Engineer: The target is a HEPN domain-containing protein: MIKEFQYYINNNLVRKGSPDKIEAEALIKKAEGRIKFSIKTREINENTAPYIFEDIYECLREASQSLMSLKGYKPYSHEVIISFFKKFCNFEEQDVDTFNRYRILRNKTIYRGERVSSEKCKEALNFLVIFLPKIKKEFILQI

The starting minibinder is: MRELKRFFRRVLPDGLREIIREAIEVILEMVEDGDIDPDALRDLLQDNFKNALDEYDDVSPADKKSVQDAVEEIMDDAGSDDPFDIAEAVDEAF

The predicted pose of the binder on its target:
């Protein structure tokens, strides 16, 4: 269950420092690089889907973390990003919930060996196409 | 490890030790769930100890440093790069 942002501050799962535009820009560039050099360059099939999904998730995570860096927040856990979205951003609730479901899936692949089908990976790619521009729009509004 | 446990009991008030134990248990759950990346764990643990120690004036600066040094040594001596093993080793010391 995602807690309010202050919970993560109180439990030291996110650190507050000075806003860092240089780090934020670097994270956006890294996310774009994943699309250009990793995601776009490979066909999604049952063999590639786990690895392409990982890059899709990391692309979204890096872009999301760039927004946190603009406000000086450094998360130690991935779920903090969801709470940050709810407190500081104006994304649609269904987009935030969808990103959270992909975070949960990513965690299961790491510790439970859960396999990502090509169908699930294609769904994640469609979400990346929809949500990443919204994150980038928010980034531009904040700088 | 028994020596470290005795050291922590000697230099840390009971209330502070319980706060630290509770924080470590939250961190362990998140590590087990895969929600904390391995490269963030050491900084997270040290930040938790630093913040907890900074709230207590009853612990001398020298003892605060010794506790932080002991935690770093525990993490180094865990014998594994697995974040769960590292976090569990810290938890066992308390």
């Amino acid at each position: 269950m995602i807690k309010e942002f202050q919970y993560y501050i109180n439990n030291n799962l996110v650190r507050k420092g000075s806003p860092d535009k240089i780090e934020a820009e670097a994270l956006i560039k890294k996310a774009e690089g994943r699309i250009k050099f990793s995601i776009k360059t490979r066909e999604i099939n049952e063999n590639t889907a786990p690895y392409i999904f990982e890059d899709i998730y990391e692309c979204l995570r890096e872009a999301s973390q760039s927004l946190m860096s603009l406000k000086g927040y450094k998360p130690y856990s991935h779920e903090v990003i969801i709470s940050f979205f709810k407190k500081f951003c104006n994304f649609e609730e269904q987009d935030v919930d969808t990103f959270n479901r992909y975070r949960i899936l990513r965690n299961k692949t790491i510790y439970r060996g859960e396999r990502v089908s090509s169908e699930k990976c294609k769904e994640a790619l469609n979400f990346l196409v929809i949500f990443l521009p919204k994150i980038k729009k928010e980034f531009i509004l904040q700088i | 490890m028994r020596e470290l446990k005795r050291f922590f009991r000697r230099v840390l008030p009971d209330g502070l030790r319980e706060i630290i134990r509770e924080a470590i248990e939250v961190i362990l759950e998140m590590v087990e769930d895969g929600d904390i990346d391995p490269d963030a764990l050491r900084d997270l643990l040290q930040d938790n100890f630093k913040n907890a120690l900074d709230e207590y004036d009853d612990v001398s600066p020298a003892d605060k440093k010794s506790v932080q040094d002991a935690v770093e040594e525990i993490m180094d001596d865990a014998g594994s790069d697995d974040p769960f093993d590292i976090a569990e080793a810290v938890d066992e010391a308390f």

Analyst: Every structure and binding outcome here is predicted by computation, not measured.

Engineer: Is the binder change L44->A/D47->A predicted to enhance affinity, reduce it or be neutral?

Analyst: To reduce it greatly, so it is dropped. Binder D47 loses its salt bridge to target R15 and its hydrogen bond to target Y76. Both alanines still touch Y76, but position 44 no longer reaches target L13. This step alone cannot separate the two losses.

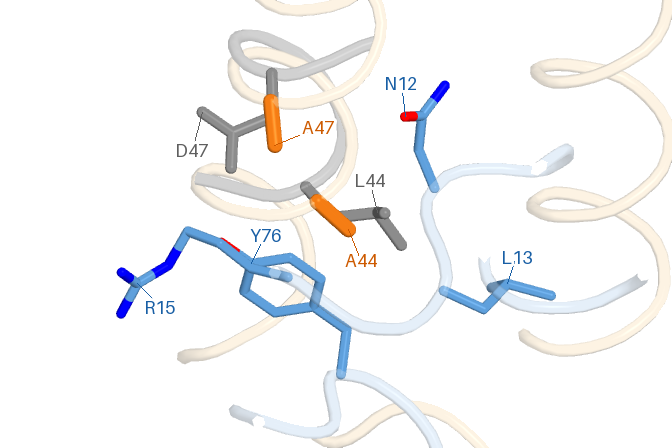
L44->A/D47->A, with old side chains gray, new ones orange, and target N12, L13, R15 and Y76 blue. These views use one predicted model apiece and draw its polar contacts as dashes; the discussion ignores those that don't recur across predictions.

Engineer: Would L44->A alone be a gain or a loss for predicted binding?

Analyst: Neither one, so the starting design stays. A44 again gives up target L13 and keeps Y76, while binder V26 and A40 pick up contacts. This points to D47's polar interactions as the costly loss in the previous step.

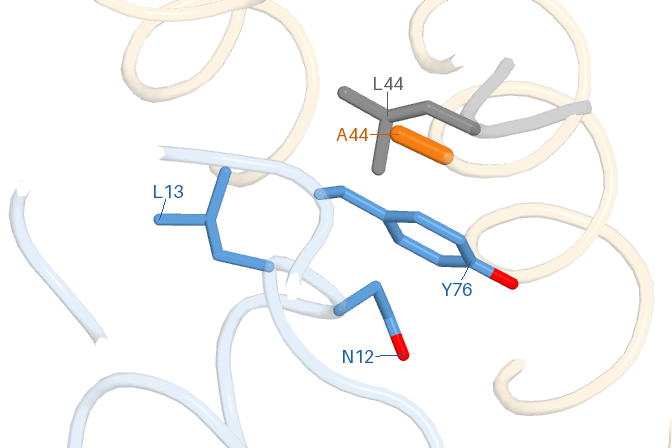
L44->A beside target N12, L13 and Y76.

Engineer: Is A23->S/N48->T predicted to bind more strongly or weakly than the best design so far?

Analyst: More strongly, and both changes carry forward. Binder S23 grazes target N10, N11 and N12, where alanine had no lasting contact. T48 stays against target N12 but loses the hydrogen bond, and binder L44 now reaches N12 too. The fit there may improve, but neither change can be credited alone.

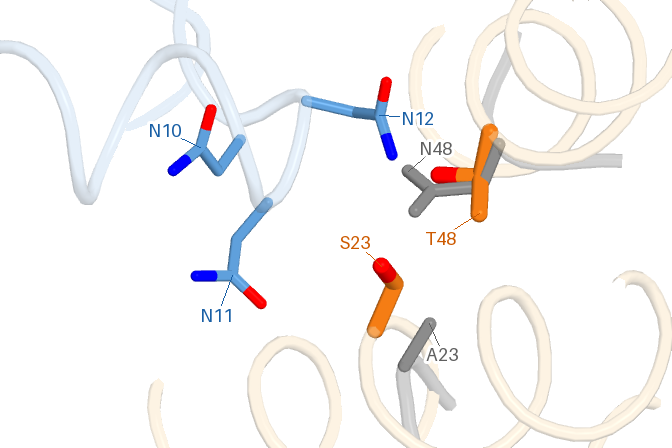
A23->S/N48->T near target N10, N11 and N12.

Engineer: How would you classify the predicted effect of S23->Q/M30->H/E73->Q/D91->L on affinity?

Analyst: Neutral, so none is kept. The longer Q23 hydrogen-bonds to the backbone of target N10, while H30 keeps methionine's contact with target L13 but loses Y8. These effects may cancel. Binder positions 73 and 91 stay off the interface.

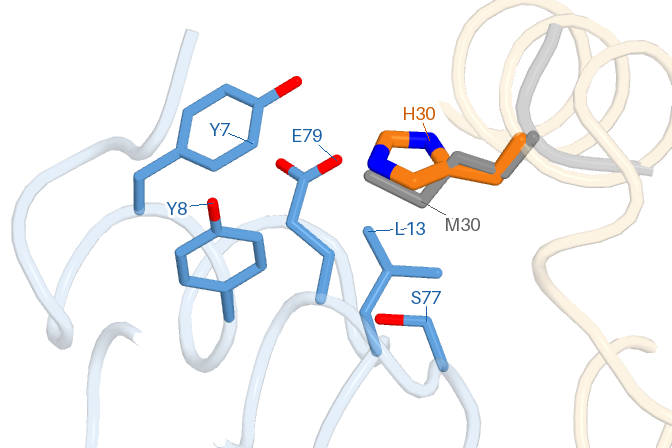
M30->H among target Y7, Y8, L13, S77 and E79.

Engineer: Would A40->N be a gain or a loss?

Analyst: Neither, by prediction, and alanine stays. It only brushes target Y76, whereas asparagine rests against it, but the extra contact apparently adds little.

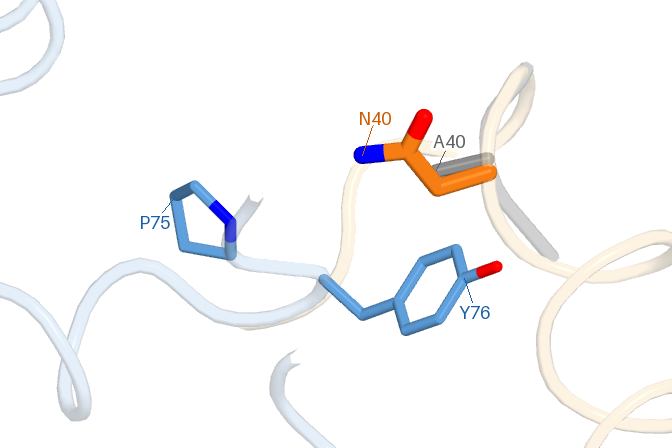
A40->N next to target P75 and Y76.

Engineer: Is V26->P/Q68->M a stronger or weaker binder?

Analyst: Predicted weaker, so it is discarded. Binder V26 sits against target N11, while proline only skims Y7 and N11. Proline also lacks the backbone hydrogen that helices use, so it may distort binder helix 2. Position 68 has no steady target contact either way, making proline the likelier cause, though it isn't isolated.

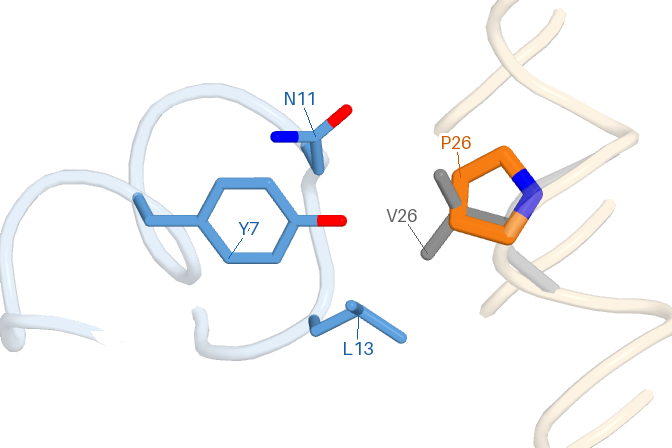
V26->P near target Y7, N11 and L13.

Engineer: Is D33->W/D35->N/D37->E/L44->V affinity-enhancing, affinity-reducing or neutral?

Analyst: Sharply affinity-reducing in the prediction, and not kept. The variant cannot be placed reliably, so only the old contacts are informative. Binder D35 forms a salt bridge with target R103 and hydrogen-bonds to S77, N107 and the backbone of H78 and E79. Binder D37 pairs with target R106 and hydrogen-bonds to H78. Neutralizing one aspartate and lengthening the other plausibly disrupts this network, though bulky W33 or shorter V44 could contribute.

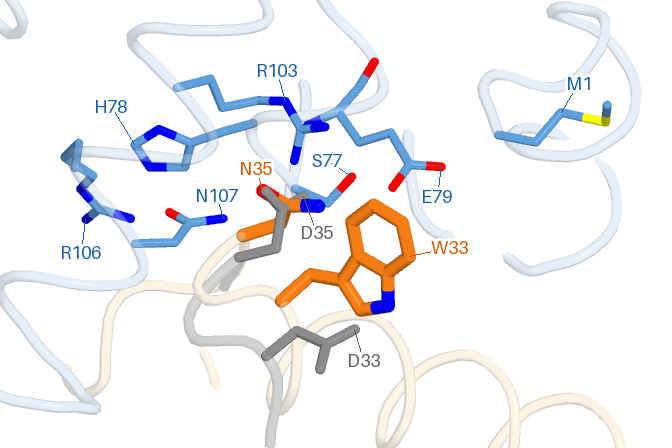
D33->W/D35->N laid onto the earlier design's pose, near target S77, H78, E79, R103, R106 and N107.

Engineer: Is L53->M a gain or a loss?

Analyst: Neither is predicted, so leucine stays. Both side chains lack steady contact with the target at this position in binder helix 3.

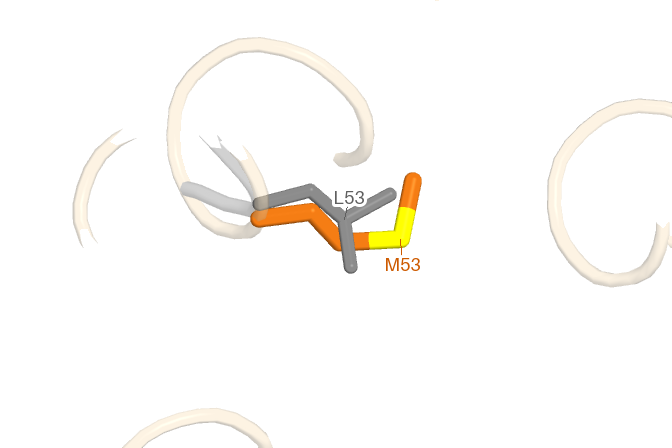
L53->M, with no target residue close enough to draw.

Engineer: On the best design so far, does L44->A make binding stronger or weaker?

Analyst: Predicted stronger, and it is kept. Leucine touches target N12, L13 and Y76, and alanine retains only Y76, but binder D43 gains a salt bridge to target K74. The same change was neutral before S23 and T48 arrived, so context seems to matter. With those present, a smaller side chain may let helix 3 settle differently.

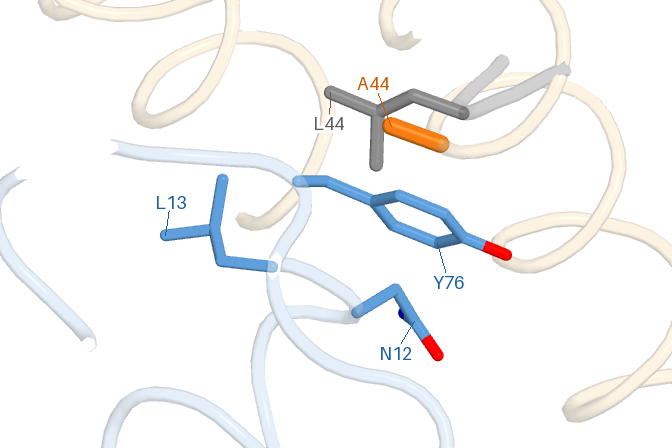
L44->A with target N12, L13 and Y76.

Engineer: How would you classify D33->L/G34->A/D47->N/N51->F?

Analyst: As greatly reducing predicted affinity, so it is dropped. No trustworthy bound arrangement emerges. Beforehand, binder G34 hydrogen-bonds through its backbone to target R106, D47 pairs with target R15, N51 hydrogen-bonds to target N12, and D33 grazes target N107 and Y111. Asparagine lacks D47's charge, phenylalanine cannot replace N51's hydrogen bond, and alanine may strain a loop suited to glycine. Any of these could matter.

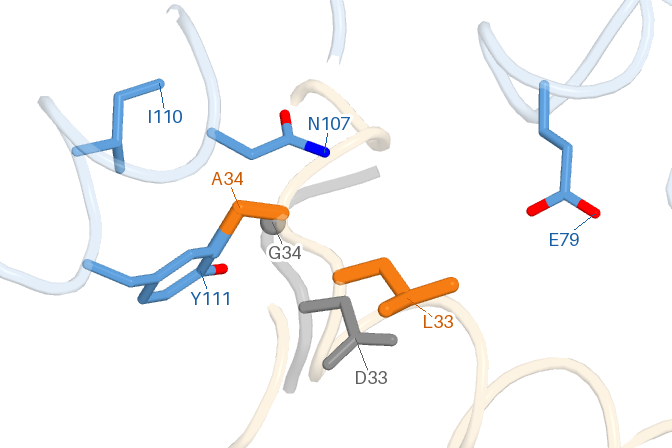
D33->L/G34->A near target E79, N107, I110 and Y111.

Engineer: Would E22->N/S60->T be a gain or a loss for modelled binding?

Analyst: Neither one, and they are left out. Binder position 22 only brushes target N11 with either side chain, and loop position 60 stays off the interface.

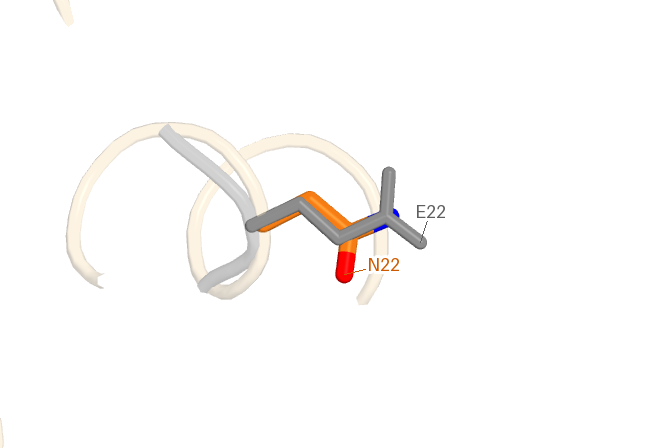
E22->N, with no target residue near enough to show.

Engineer: Is M30->H/A40->N stronger or weaker than the best design so far?

Analyst: Predicted about on par, so it isn't kept. H30 retains target Y8 and L13, reaches E79 and hydrogen-bonds to S77. N40 lies against target Y76, as alanine does. However, binder D35 loses hydrogen bonds to the backbone of target H78 and E79, which may offset histidine's gains.

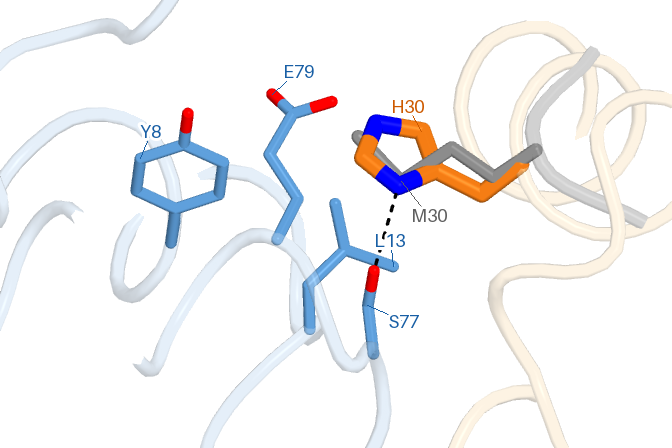
M30->H beside target Y8, L13, S77 and E79.

Engineer: Is A40->N/V71->L expected to enhance affinity, reduce it or be neutral?

Analyst: Neutral, so nothing carries forward. Binder position 40 touches target Y76 before and after, and position 71 makes no lasting contact. Binder T48 gains a hydrogen bond to target N12, with no evident benefit.

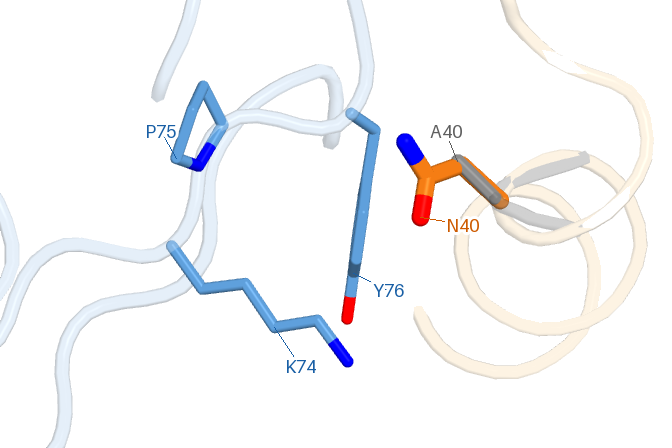
A40->N by target K74, P75 and Y76.

Engineer: Would R9->E/A40->N/L41->I/L53->M be a gain or a loss?

Analyst: A predicted gain, and all four are kept. N40 maintains the contact with target Y76, and the others have no steady target contact before or after. Elsewhere, binder V26 reaches target Y7, M30 reaches target E79, and D33 gains a backbone hydrogen bond to target N107. A subtle shift within the binder could explain this. A40->N and L53->M were each neutral on an earlier design, and the other two aren't isolated, so the credit belongs to the set.

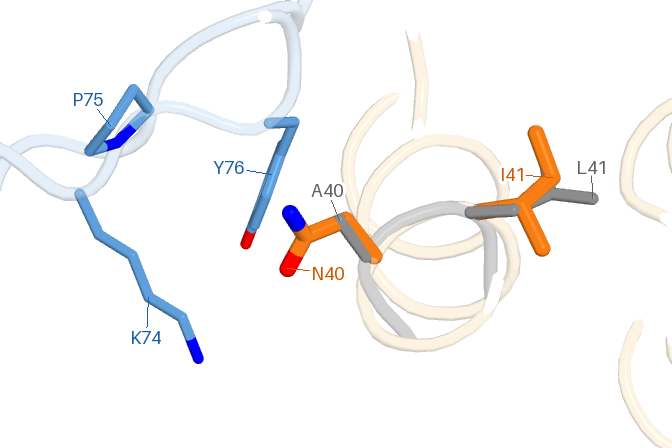
A40->N/L41->I near target K74, P75 and Y76.

Engineer: Is M30->H/E55->A a stronger or weaker binder?

Analyst: Neither, it is predicted to be about level and is set aside. H30 keeps methionine's contacts with target L13 and E79 and adds a hydrogen bond to S77, again without a net benefit. Binder position 55 is off the interface.

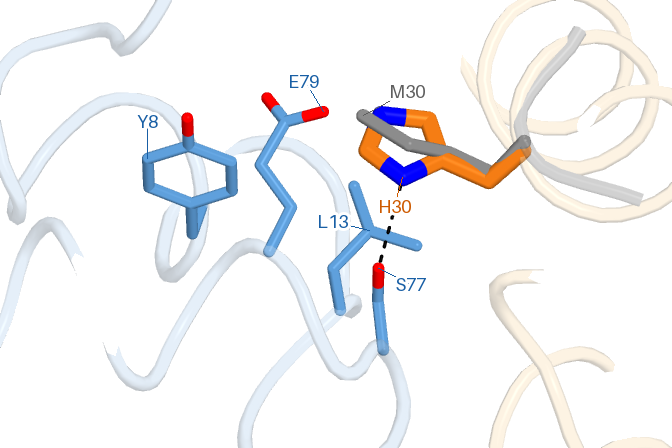
M30->H with target Y8, L13, S77 and E79.

Engineer: How would you classify V31->A/E55->A?

Analyst: Affinity-reducing in the prediction, so it is dropped. Neither position steadily contacts the target, yet binder V26 loses target Y7, and D33 loses its backbone hydrogen bond to target N107. Since E55->A was tolerated alongside H30, V31->A is the likelier cause, perhaps by removing support for helix 2.

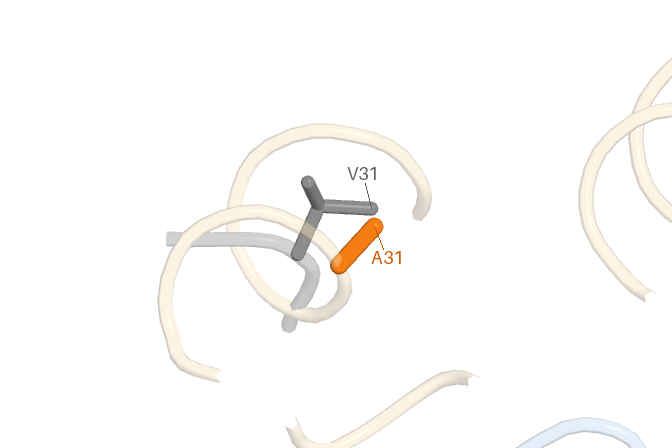
V31->A, with no target residue within drawing range.

Engineer: Which design is best overall?

Analyst: The one carrying R9->E/A23->S/A40->N/L41->I/L44->A/N48->T/L53->M, predicted to bind far better than the start: MRELKRFFERVLPDGLREIIRESIEVILEMVEDGDIDPDNIRDALQDTFKNAMDEYDDVSPADKKSVQDAVEEIMDDAGSDDPFDIAEAVDEAF

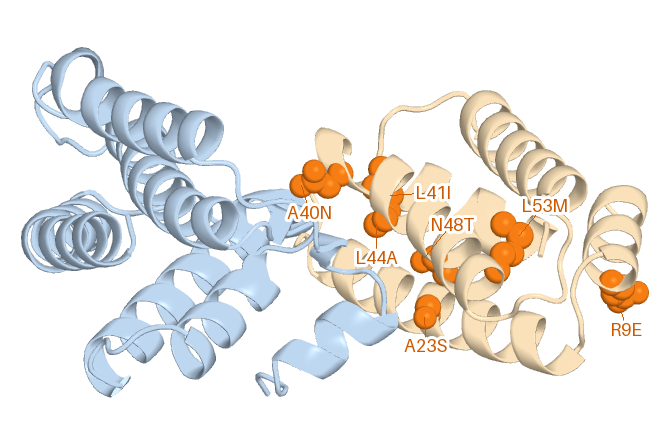
The whole final complex, with the target pale blue, the binder pale orange and side chains that differ from the start as orange spheres.

Engineer: What does this target want from a binder?

Analyst: The predictions favor aspartates facing its basic residues: binder D35 with target R103, D37 with R106, D43 with K74 and D47 with R15. The evidence is clearest for D47. Binder G34, D35 and D37 also supply a loop rich in hydrogen bonds, and both sets of changes that altered it fared far worse.

Around these, the favored design has hydrophobic V26 against target Y7 and N11, and M30 against target L13 and E79, where histidine also seems tolerated. Polar T48 and N51 meet target N12, while N40 and a small A44 lie against target Y76. That alanine helped only once S23 and T48 were present.

The predictions argue against removing D47's charge or remodelling the loop and, more tentatively, against proline in helix 2 or shrinking V31. An added hydrogen bond alone is no reason to expect tighter binding.